Substitutions in an antibody Fv against a bacterial GIY-YIG domain-containing protein

The target, a bacterial GIY-YIG domain-containing protein or one domain of it: MYYLYILKSGEDNRLYIGQTKDVEKRLLRHNLGMVKATRNRRPFELIFCKEYVTRKDAVKIERYLKSLKGGVQFNEVLKRWGVAKW

The starting antibody Fv: VH: QVQLQESGPGLVKPSETLSLTCTVSGGSYSINHYYWSWIRQHPGKGLEWIGYIFQSKLKLYNPSLKSRVTISVDTSKNQFSLKLSSVTAADTAVYYCAGRLVMPGEDSPERVDVWGQGTTVTVSS VL: DIQMTQSPSSLSASVGDRVTITCRASQSIFSDLNWYQQKPGKAPKLLIYAASYLKSGVPSRFSGSGSGTDFTLTISSLQPEDFATYYCQQDFQPPMAFGQGTKVEIK

Modelled complex:
Amino acid sequence: MYYLYILKSGEDNRLYIGQTKDVEKRLLRHNLGMVKATRNRRPFELIFCKEYVTRKDAVKIERYLKSLKGGVQFNEVLKRWGVAKW
Amino acid sequence: QVQLQESGPGLVKPSETLSLTCTVSGGSYSINHYYWSWIRQHPGKGLEWIGYIFQSKLKLYNPSLKSRVTISVDTSKNQFSLKLSSVTAADTAVYYCAGRLVMPGEDSPERVDVWGQGTTVTVSS
Amino acid sequence: DIQMTQSPSSLSASVGDRVTITCRASQSIFSDLNWYQQKPGKAPKLLIYAASYLKSGVPSRFSGSGSGTDFTLTISSLQPEDFATYYCQQDFQPPMAFGQGTKVEIK
Repeated sequence: MYYLYILKSGEDNRLYIGQTKDVEKRLLRHNLGMVKATRNRRPFELIFCKEYVTRKDAVKIERYLKSLKGGVQFNEVLKRWGVAKW
Repeated sequence: QVQLQESGPGLVKPSETLSLTCTVSGGSYSINHYYWSWIRQHPGKGLEWIGYIFQSKLKLYNPSLKSRVTISVDTSKNQFSLKLSSVTAADTAVYYCAGRLVMPGEDSPERVDVWGQGTTVTVSS
Repeated sequence: DIQMTQSPSSLSASVGDRVTITCRASQSIFSDLNWYQQKPGKAPKLLIYAASYLKSGVPSRFSGSGSGTDFTLTISSLQPEDFATYYCQQDFQPPMAFGQGTKVEIK
């Protein structure tokens, strides 16, 4: 099983979207500073997790979200998932 | 293997609050590793999703029930609960609690989906 | 909200028949569709998840297909124990709506 996950940065209140086989281990790696891209944005809180059978399926959803370019449709998806406040 | 059991009164008077508890036992994962849901089924009818809770804080409810529904988790008791306010005869149903494991680590070969046996709630004078 | 329309509402078939149940979503849910079986007085049982993945312990005569908006549950050779009501459910976004159900009766 693969997981699309969304983290909220305590430093800048912005989201980080990723995918992994092990969400708990991946969150720990982010908060230990072991991921260069997020090291300066710690600490992180897990706010959303969604399971997929294959990595291909998880990547497909990630690509779909990225294709929305942060627009109205992107914010509606996040709102429906309970991760967007606006 | 995790097991769920619903508990609460089987008879509730109109205008009162229906209150149910789901007790989680067994299993090797924290209660925070699951999405916990309530689902109901009216007599002779289909299944209606009520809502879910994740990590004691991500709460989403069916819009048809939103103003009347509260779902909460008590991690110290391994329980989660449903409150439905201002009930009418239309709320008479079998109520199920259900869980879905979403943080199993790397050793999860398939979806884990667990249901309680259901509890009948009748709303009547 | 995503609406799930299931067809037919009921059917009668003989043991050994091929049975097909369809489920249609009002918008794309990708492959985020579950099929449940429910027998009288029992909780629903997960048969198929992610549109096509068979839960362990479920007989291989059950199969699922589809993606996007149109999904199918197939029972290749109906057995007496398959008397039940079948539900699809989308789990792409809340509310995690079920179809209205299909009651399968044996002639």

Antibody residues are marked HC (heavy chain) or LC (light chain), and unmarked residues belong to the target. Numbering runs sequentially along each chain and follows no antibody scheme. All structures and binding outcomes here are computed predictions, not measurements.

The site centres on the target strand from Glu45 to Tyr52, which mixes hydrophobic and charged side chains. The HC loops cover much of this strand and reach toward Met1, Tyr3 and Glu24. The LC meets Lys50, Val53 and the helical residues Ile61 and Tyr64, and both chains touch the stretch from Arg80 to Gly82. Each step alters the template, meaning the best design so far, and is compared with it.

Step 1 combines HC p.Leu101His and HC p.Gly105Leu in CDR-H3, where the leucine grazes Glu51 and the glycine grazes Lys21 and Asp22. Predicted binding is about the same, and the template stays. Both new side chains remain marginal, HC His101 beside Glu51 and HC Leu105 beside Glu24, so they probably sit too far out to add much.

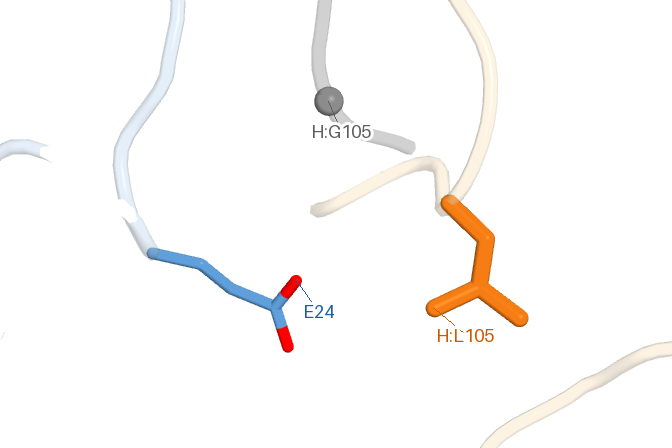
HC p.Gly105Leu near Glu24, with the old binder laid onto the new pose, the old residue in gray, the new in orange and the target in blue. Throughout, dashed lines are the polar contacts of just the one model drawn; some don't hold up in repeat predictions, and the text doesn't count them.

Step 2 pairs HC p.Gln55Leu in CDR-H2 with LC p.Tyr53Leu in CDR-L2. The glutamine just reaches Leu46, and the tyrosine rests against Val53. The modelled interaction gets weaker, so neither is kept. HC Leu55 now packs against Leu46 and LC Leu53 still meets Val53, but the salt bridge from LC Asp1 to Arg80 disappears. Either substitution could be responsible for the decline.

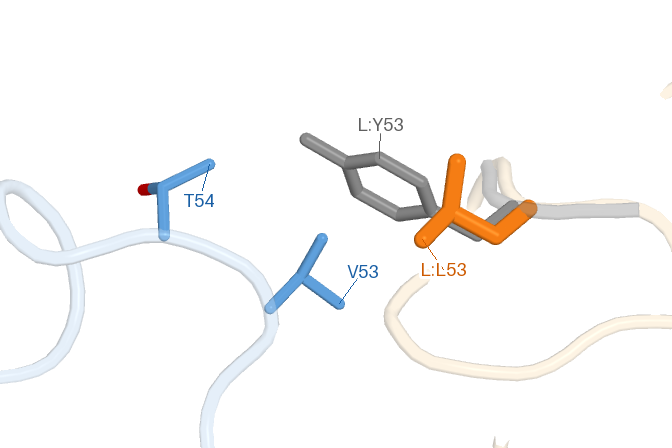
LC p.Tyr53Leu beside Val53 and Thr54.

Step 3 changes that same tyrosine on Val53 by itself, with LC p.Tyr53Met. This is predicted to weaken binding. Methionine still packs against Val53, so the contacts offer no clear cause. Since both leucine and methionine appear in designs that fare worse, a flat aromatic ring may cover this patch better than an aliphatic chain.

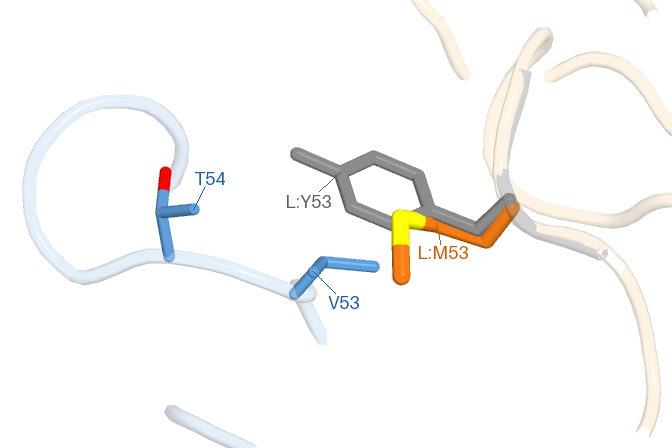
LC p.Tyr53Met beside Val53 and Thr54.

Step 4 makes LC p.Ala50Val in CDR-L2, where alanine lightly touches Val53. The modelled interaction holds steady, and the template is retained. Valine packs against Tyr52 and Val53, but HC Arg100 and HC Arg111 now lie near the similarly charged Lys50. Repulsion may offset the added packing.

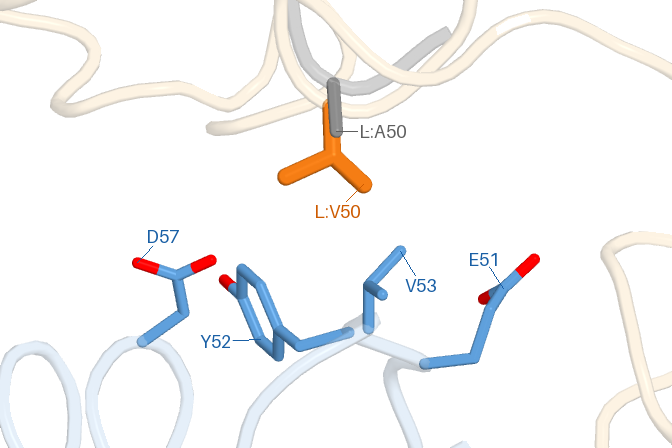
LC p.Ala50Val with Glu51, Tyr52, Val53 and Asp57.

Step 5 introduces HC p.Ser108Phe in CDR-H3, at a serine whose backbone hydrogen-bonds to that of Met1. Predicted binding hardly moves, and serine stays. Phenylalanine loses the bond and only brushes Met1, while HC Asp107 gains a salt bridge to Lys21, possibly an even trade.

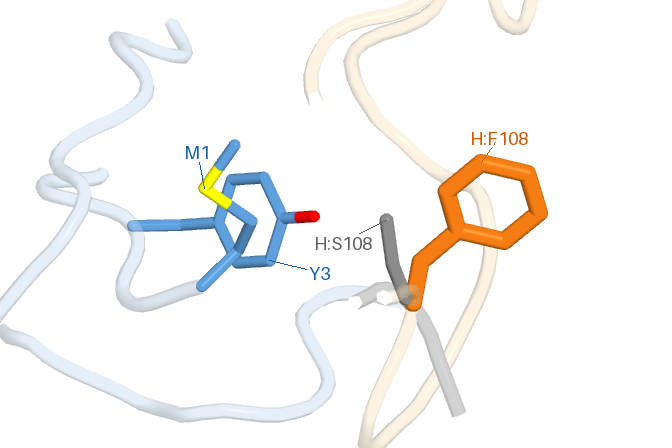
HC p.Ser108Phe near Met1 and Tyr3.

Step 6 joins HC p.Phe54Trp in CDR-H2 to LC p.Gln93Glu in CDR-L3. The phenylalanine lies on Leu46 and Cys49, and the glutamine on Arg80. The modelled interaction gets stronger, and this design becomes the template. HC Trp54 spans Leu46, Ile47, Phe48 and Cys49. LC Glu93 packs against Arg80 and Trp81, forming a salt bridge with the first and a hydrogen bond with the second. A broader ring plausibly suits the hydrophobic strand, as a carboxylate suits the arginine, but their contributions cannot be separated.

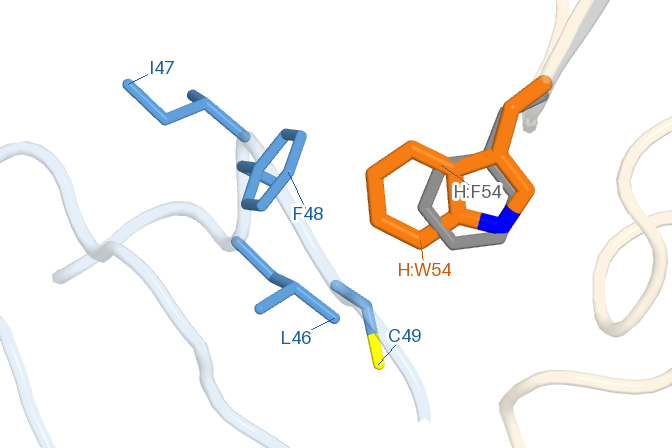
HC p.Phe54Trp with Leu46, Ile47, Phe48 and Cys49.

Step 7 tries HC p.Gly105Tyr, at a glycine on the fringe of Asp22 and Glu24. No real change in binding is predicted, so the template stands. Tyrosine touches those residues just as faintly, which suggests that bulk here mostly faces solvent.

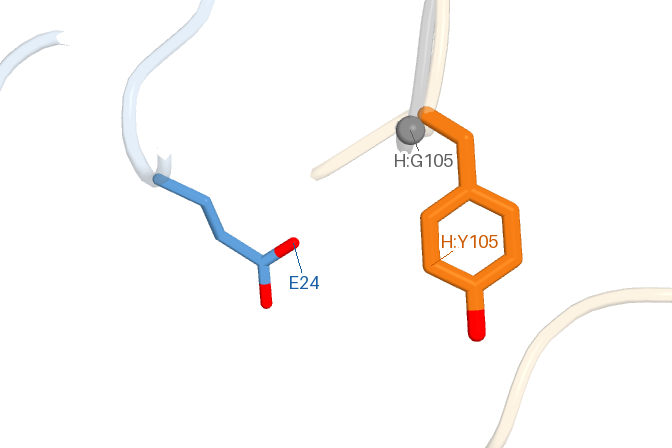
HC p.Gly105Tyr near Glu24.

Step 8 brings together HC p.Val102Pro in CDR-H3 with LC p.Phe30Tyr and LC p.Asp32Trp in CDR-L1. The valine skims Tyr3 and Cys49, the phenylalanine packs against Ile61 and Tyr64, and the aspartate forms a salt bridge with Lys50. The modelled interaction gets much weaker, and the set is dropped. The antibody can no longer be placed reliably, so its new contacts are unknown. Replacing a charge partner of Lys50 with a bulky ring is one plausible cause, though the proline or the added hydroxyl could also matter.

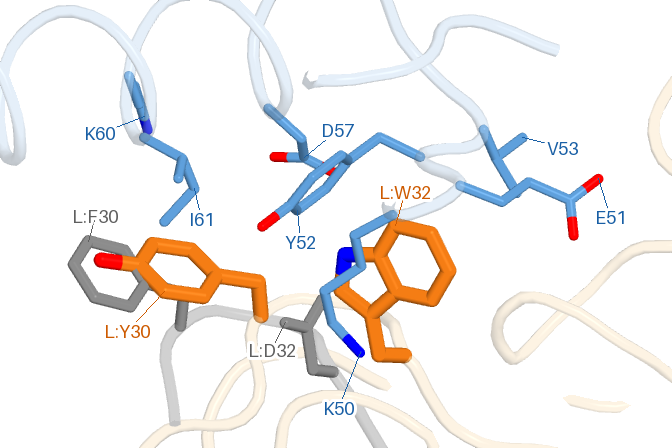
LC p.Asp32Trp and LC p.Phe30Tyr, with target residues including Lys50, Tyr52, Lys60 and Ile61.

Step 9 adds a hydroxyl through LC p.Phe92Tyr, on a CDR-L3 ring that lies against Trp81. The substitution is predicted to weaken binding and is left behind. Tyrosine keeps the same packing, so the contacts do not explain the result. Its polar tip may be costly to bury here.

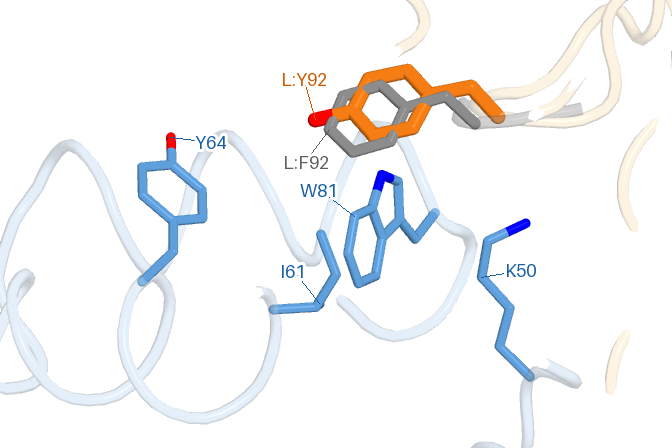
LC p.Phe92Tyr among Lys50, Ile61, Tyr64 and Trp81.

Step 10 combines LC p.Tyr49Glu in the framework with LC p.Glu93Gly. The tyrosine covers Met1 and Val53, while the glutamate bonds to Arg80 and Trp81. Predicted binding falls sharply, and the template is unchanged. No dependable arrangement of the complex emerges. Glycine cannot supply the glutamate's side-chain bonds, and a charge probably suits Met1 and Val53 poorly, so either change could do the damage.

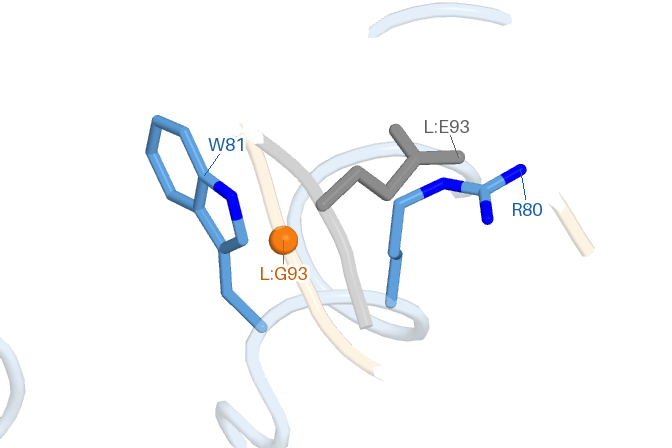
LC p.Glu93Gly with Arg80 and Trp81.

Step 11 pairs LC p.Asp32Trp with LC p.Tyr49Asp, replacing a salt bridge partner of Lys50 and the ring on Met1 and Val53. The pair is predicted to weaken binding greatly and is discarded. The antibody's position is again uncertain. The likely mismatch is a ring where the target offers a charge and a charge where it offers hydrophobic surface, although neither is tested alone.

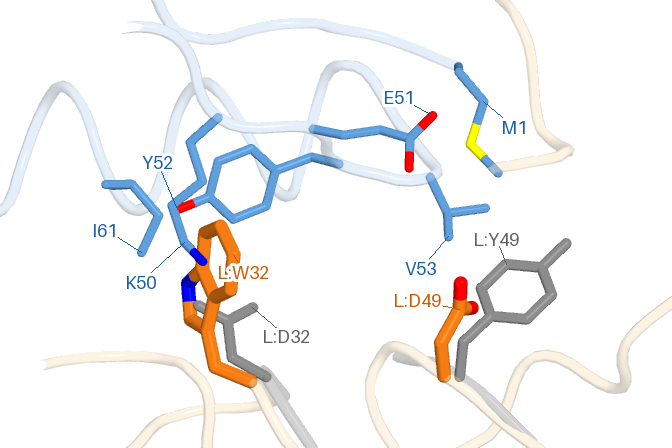
LC p.Asp32Trp and LC p.Tyr49Asp laid onto the earlier design's pose, with target residues including Met1, Lys50 and Val53.

Step 12 makes HC p.Arg111Ala in CDR-H3 and LC p.Pro94Asp in CDR-L3. The arginine forms a salt bridge with Glu51, and the proline sits against Trp81. The modelled interaction becomes far weaker, and both are rejected. With no trustworthy structure to inspect, chemistry suggests possible causes: alanine removes a charge pair, while aspartate gives up a rigid, nonpolar surface beside the tryptophan.

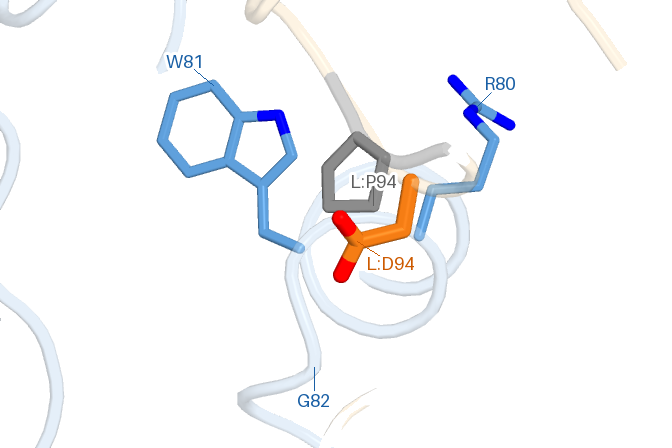
LC p.Pro94Asp with Arg80, Trp81 and Gly82.

Step 13 couples HC p.Tyr35Met in CDR-H1 with LC p.Asp91Glu in CDR-L3. The tyrosine hydrogen-bonds to the Cys49 backbone, and the aspartate holds Lys50 by a salt bridge and through its own backbone. Binding is predicted to weaken, so the template stays. HC Met35 has no stable contact, and LC Glu91 keeps only the backbone bond. HC Trp54 also loses its packing on Leu46 and Ile47. These polar contacts seem to need a particular reach and geometry, which conserving size or charge does not guarantee.

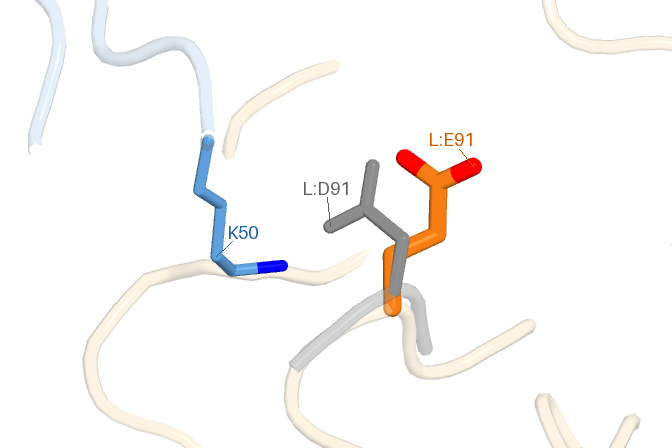
LC p.Asp91Glu beside Lys50.

Step 14 tests HC p.Pro109Ala, at a CDR-H3 residue with no lasting target contact. The modelled interaction is essentially unchanged, and proline remains. Alanine makes no steady contact either, so the position appears to contribute little.

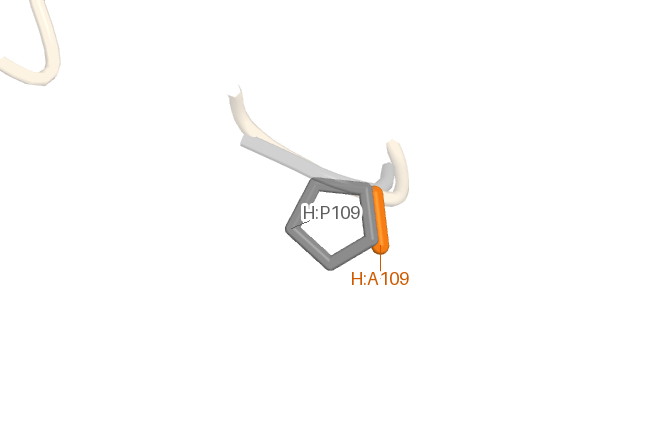
HC p.Pro109Ala, with no target residue near enough to draw.

Step 15 makes HC p.Lys57Arg in CDR-H2, where lysine forms a salt bridge with Glu45. This is predicted to strengthen binding, and it enters the template. Arginine preserves the bridge and also packs against Trp86. Its flat guanidinium group probably helps by offering more packing surface with the same charge.

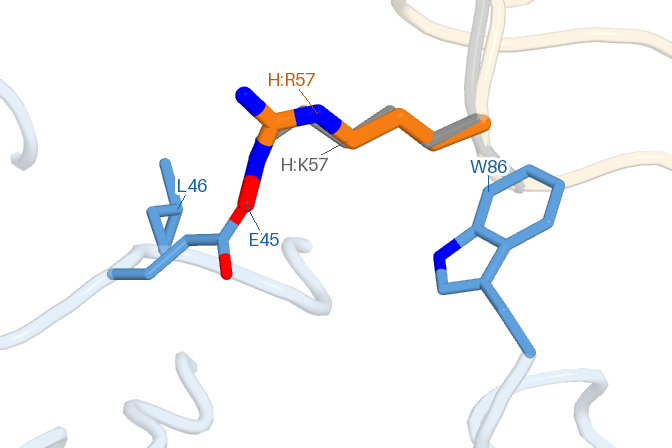
HC p.Lys57Arg with Glu45, Leu46 and Trp86.

Step 16 applies HC p.Pro104Gly to a CDR-H3 proline resting on Tyr3. Predicted binding stays level, and the template keeps its proline. Glycine only brushes Tyr3, Lys21, Asp22 and Val23, while HC Met103 trades packing on Glu24 for Cys49. The proline's contact therefore looks dispensable.

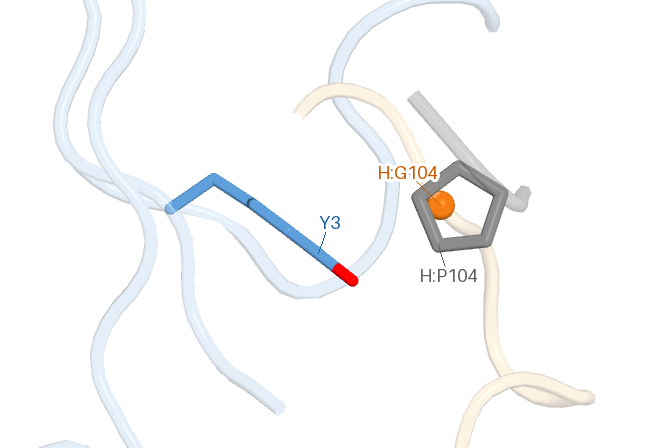
HC p.Pro104Gly beside Tyr3.

Step 17 combines HC p.Pro104Tyr and HC p.Gly105Tyr, replacing the proline on Tyr3 and the glycine at the edge of Lys21 and Asp22. The modelled interaction gets weaker, and neither is adopted. HC Tyr104 still meets Tyr3, HC Tyr105 hardly reaches the target, and HC Arg57 shifts its packing from Trp86 to Ile47. Because HC Tyr105 alone is neutral in step 7, the trouble may be bulk at HC position 104 or adjacent rings crowding the loop.

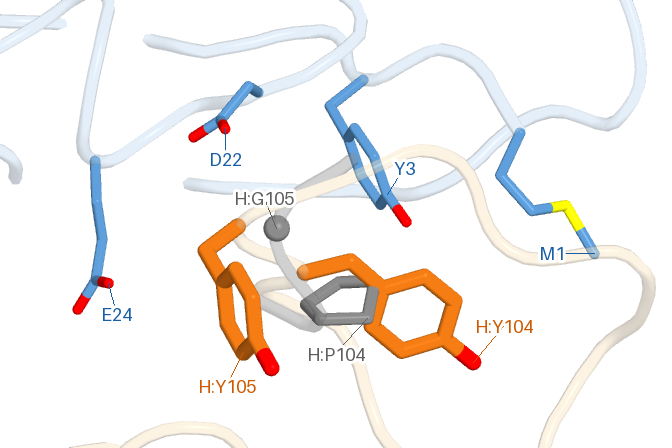
HC p.Pro104Tyr and HC p.Gly105Tyr with Met1, Tyr3, Asp22 and Glu24.

Step 18 joins HC p.Leu58Asn in CDR-H2 with HC p.Pro104Gly and HC p.Ser108Val. The leucine lies on Gly82 and Val83, the proline on Tyr3, and the serine now only grazes Met1 and Tyr3. The modelled interaction gets stronger, and all three pass into the template. HC Asn58 retains the packing and adds hydrogen bonds to the backbones of Ile47 and Ala84. HC Gly104 and HC Val108 bond backbone to backbone with Val23 and Met1 respectively, and HC Tyr52 gains a bond to the Trp81 backbone.

Better pairing with the target's main chain is the likely reason, since an amide can both donate and accept hydrogen bonds and glycine frees a backbone NH that proline lacks. No single substitution can take the credit, and the glycine alone is neutral in step 16. HC Arg57 leaves Trp86 here too, so that particular contact seems optional.

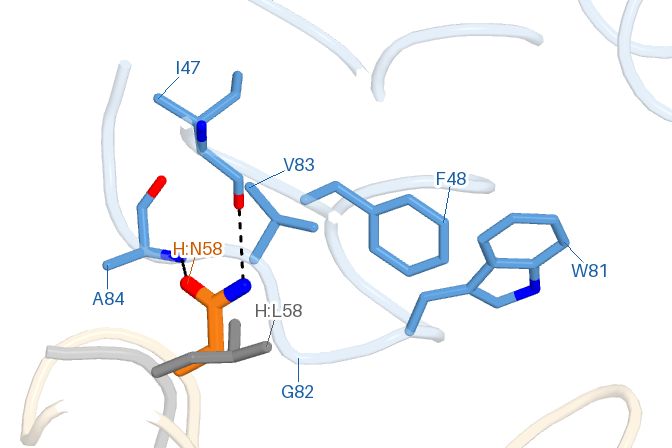
HC p.Leu58Asn with Ile47, Phe48 and the stretch from Trp81 to Ala84.

The best design overall comes from step 18 and is predicted to bind far more strongly than the starting Fv, with a confidently modelled interface. It carries HC p.Phe54Trp, HC p.Lys57Arg, HC p.Leu58Asn, HC p.Pro104Gly, HC p.Ser108Val and LC p.Gln93Glu.

Its sequence: VH: QVQLQESGPGLVKPSETLSLTCTVSGGSYSINHYYWSWIRQHPGKGLEWIGYIWQSRNKLYNPSLKSRVTISVDTSKNQFSLKLSSVTAADTAVYYCAGRLVMGGEDVPERVDVWGQGTTVTVSS VL: DIQMTQSPSSLSASVGDRVTITCRASQSIFSDLNWYQQKPGKAPKLLIYAASYLKSGVPSRFSGSGSGTDFTLTISSLQPEDFATYYCQQDFEPPMAFGQGTKVEIK

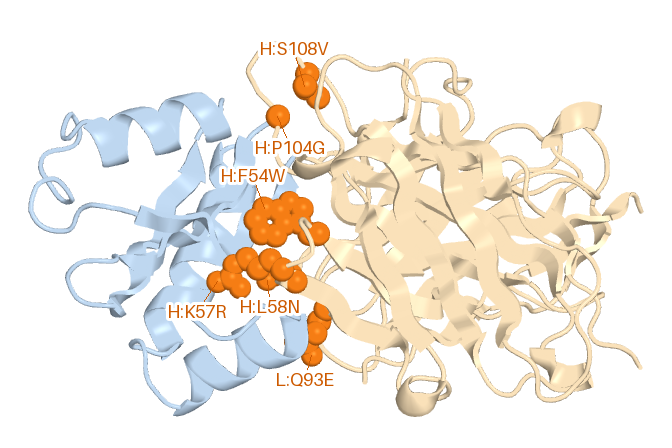
The whole final complex, with the target in pale blue, the binder in pale orange and side chains that differ from the start as orange spheres.

Against this target, the predictions favor a binder that covers the central strand and matches the charges around it. HC Trp54 supplies a broad ring over Leu46 to Phe48, with the hydrophobic HC Met103 on Leu46 and Cys49. Basic side chains meet the acids, HC Arg57 at Glu45 and HC Arg100 and HC Arg111 at Glu51, while acidic ones meet the bases, LC Asp32 at Lys50 and LC Glu93 at Arg80. Of the retained substitutions, only HC p.Lys57Arg shows its benefit in isolation.

The favored designs also keep rings on the flanking patches: LC Tyr49 and LC Tyr53 on Val53, LC Phe30 on Ile61 and Tyr64, and LC Phe92 and LC Pro94 on Trp81. In the best of them, exposed target backbone finds partners in the polar side chains of HC Tyr35, HC Tyr52 and HC Asn58, and in the main chain of CDR-H3.

The predictions argue against an aliphatic side chain at LC position 53 and a hydroxyl on LC Phe92. With less certainty, because the substitutions come in groups, they also argue against removing or lengthening the acidic partners of Lys50, dropping the bridges to Glu51 or Arg80, putting acids at LC positions 49 or 94, replacing HC Tyr35, and crowding HC positions 104 and 105 with rings. Extra bulk alone at the periphery, as at HC positions 105 and 108, brings no predicted gain.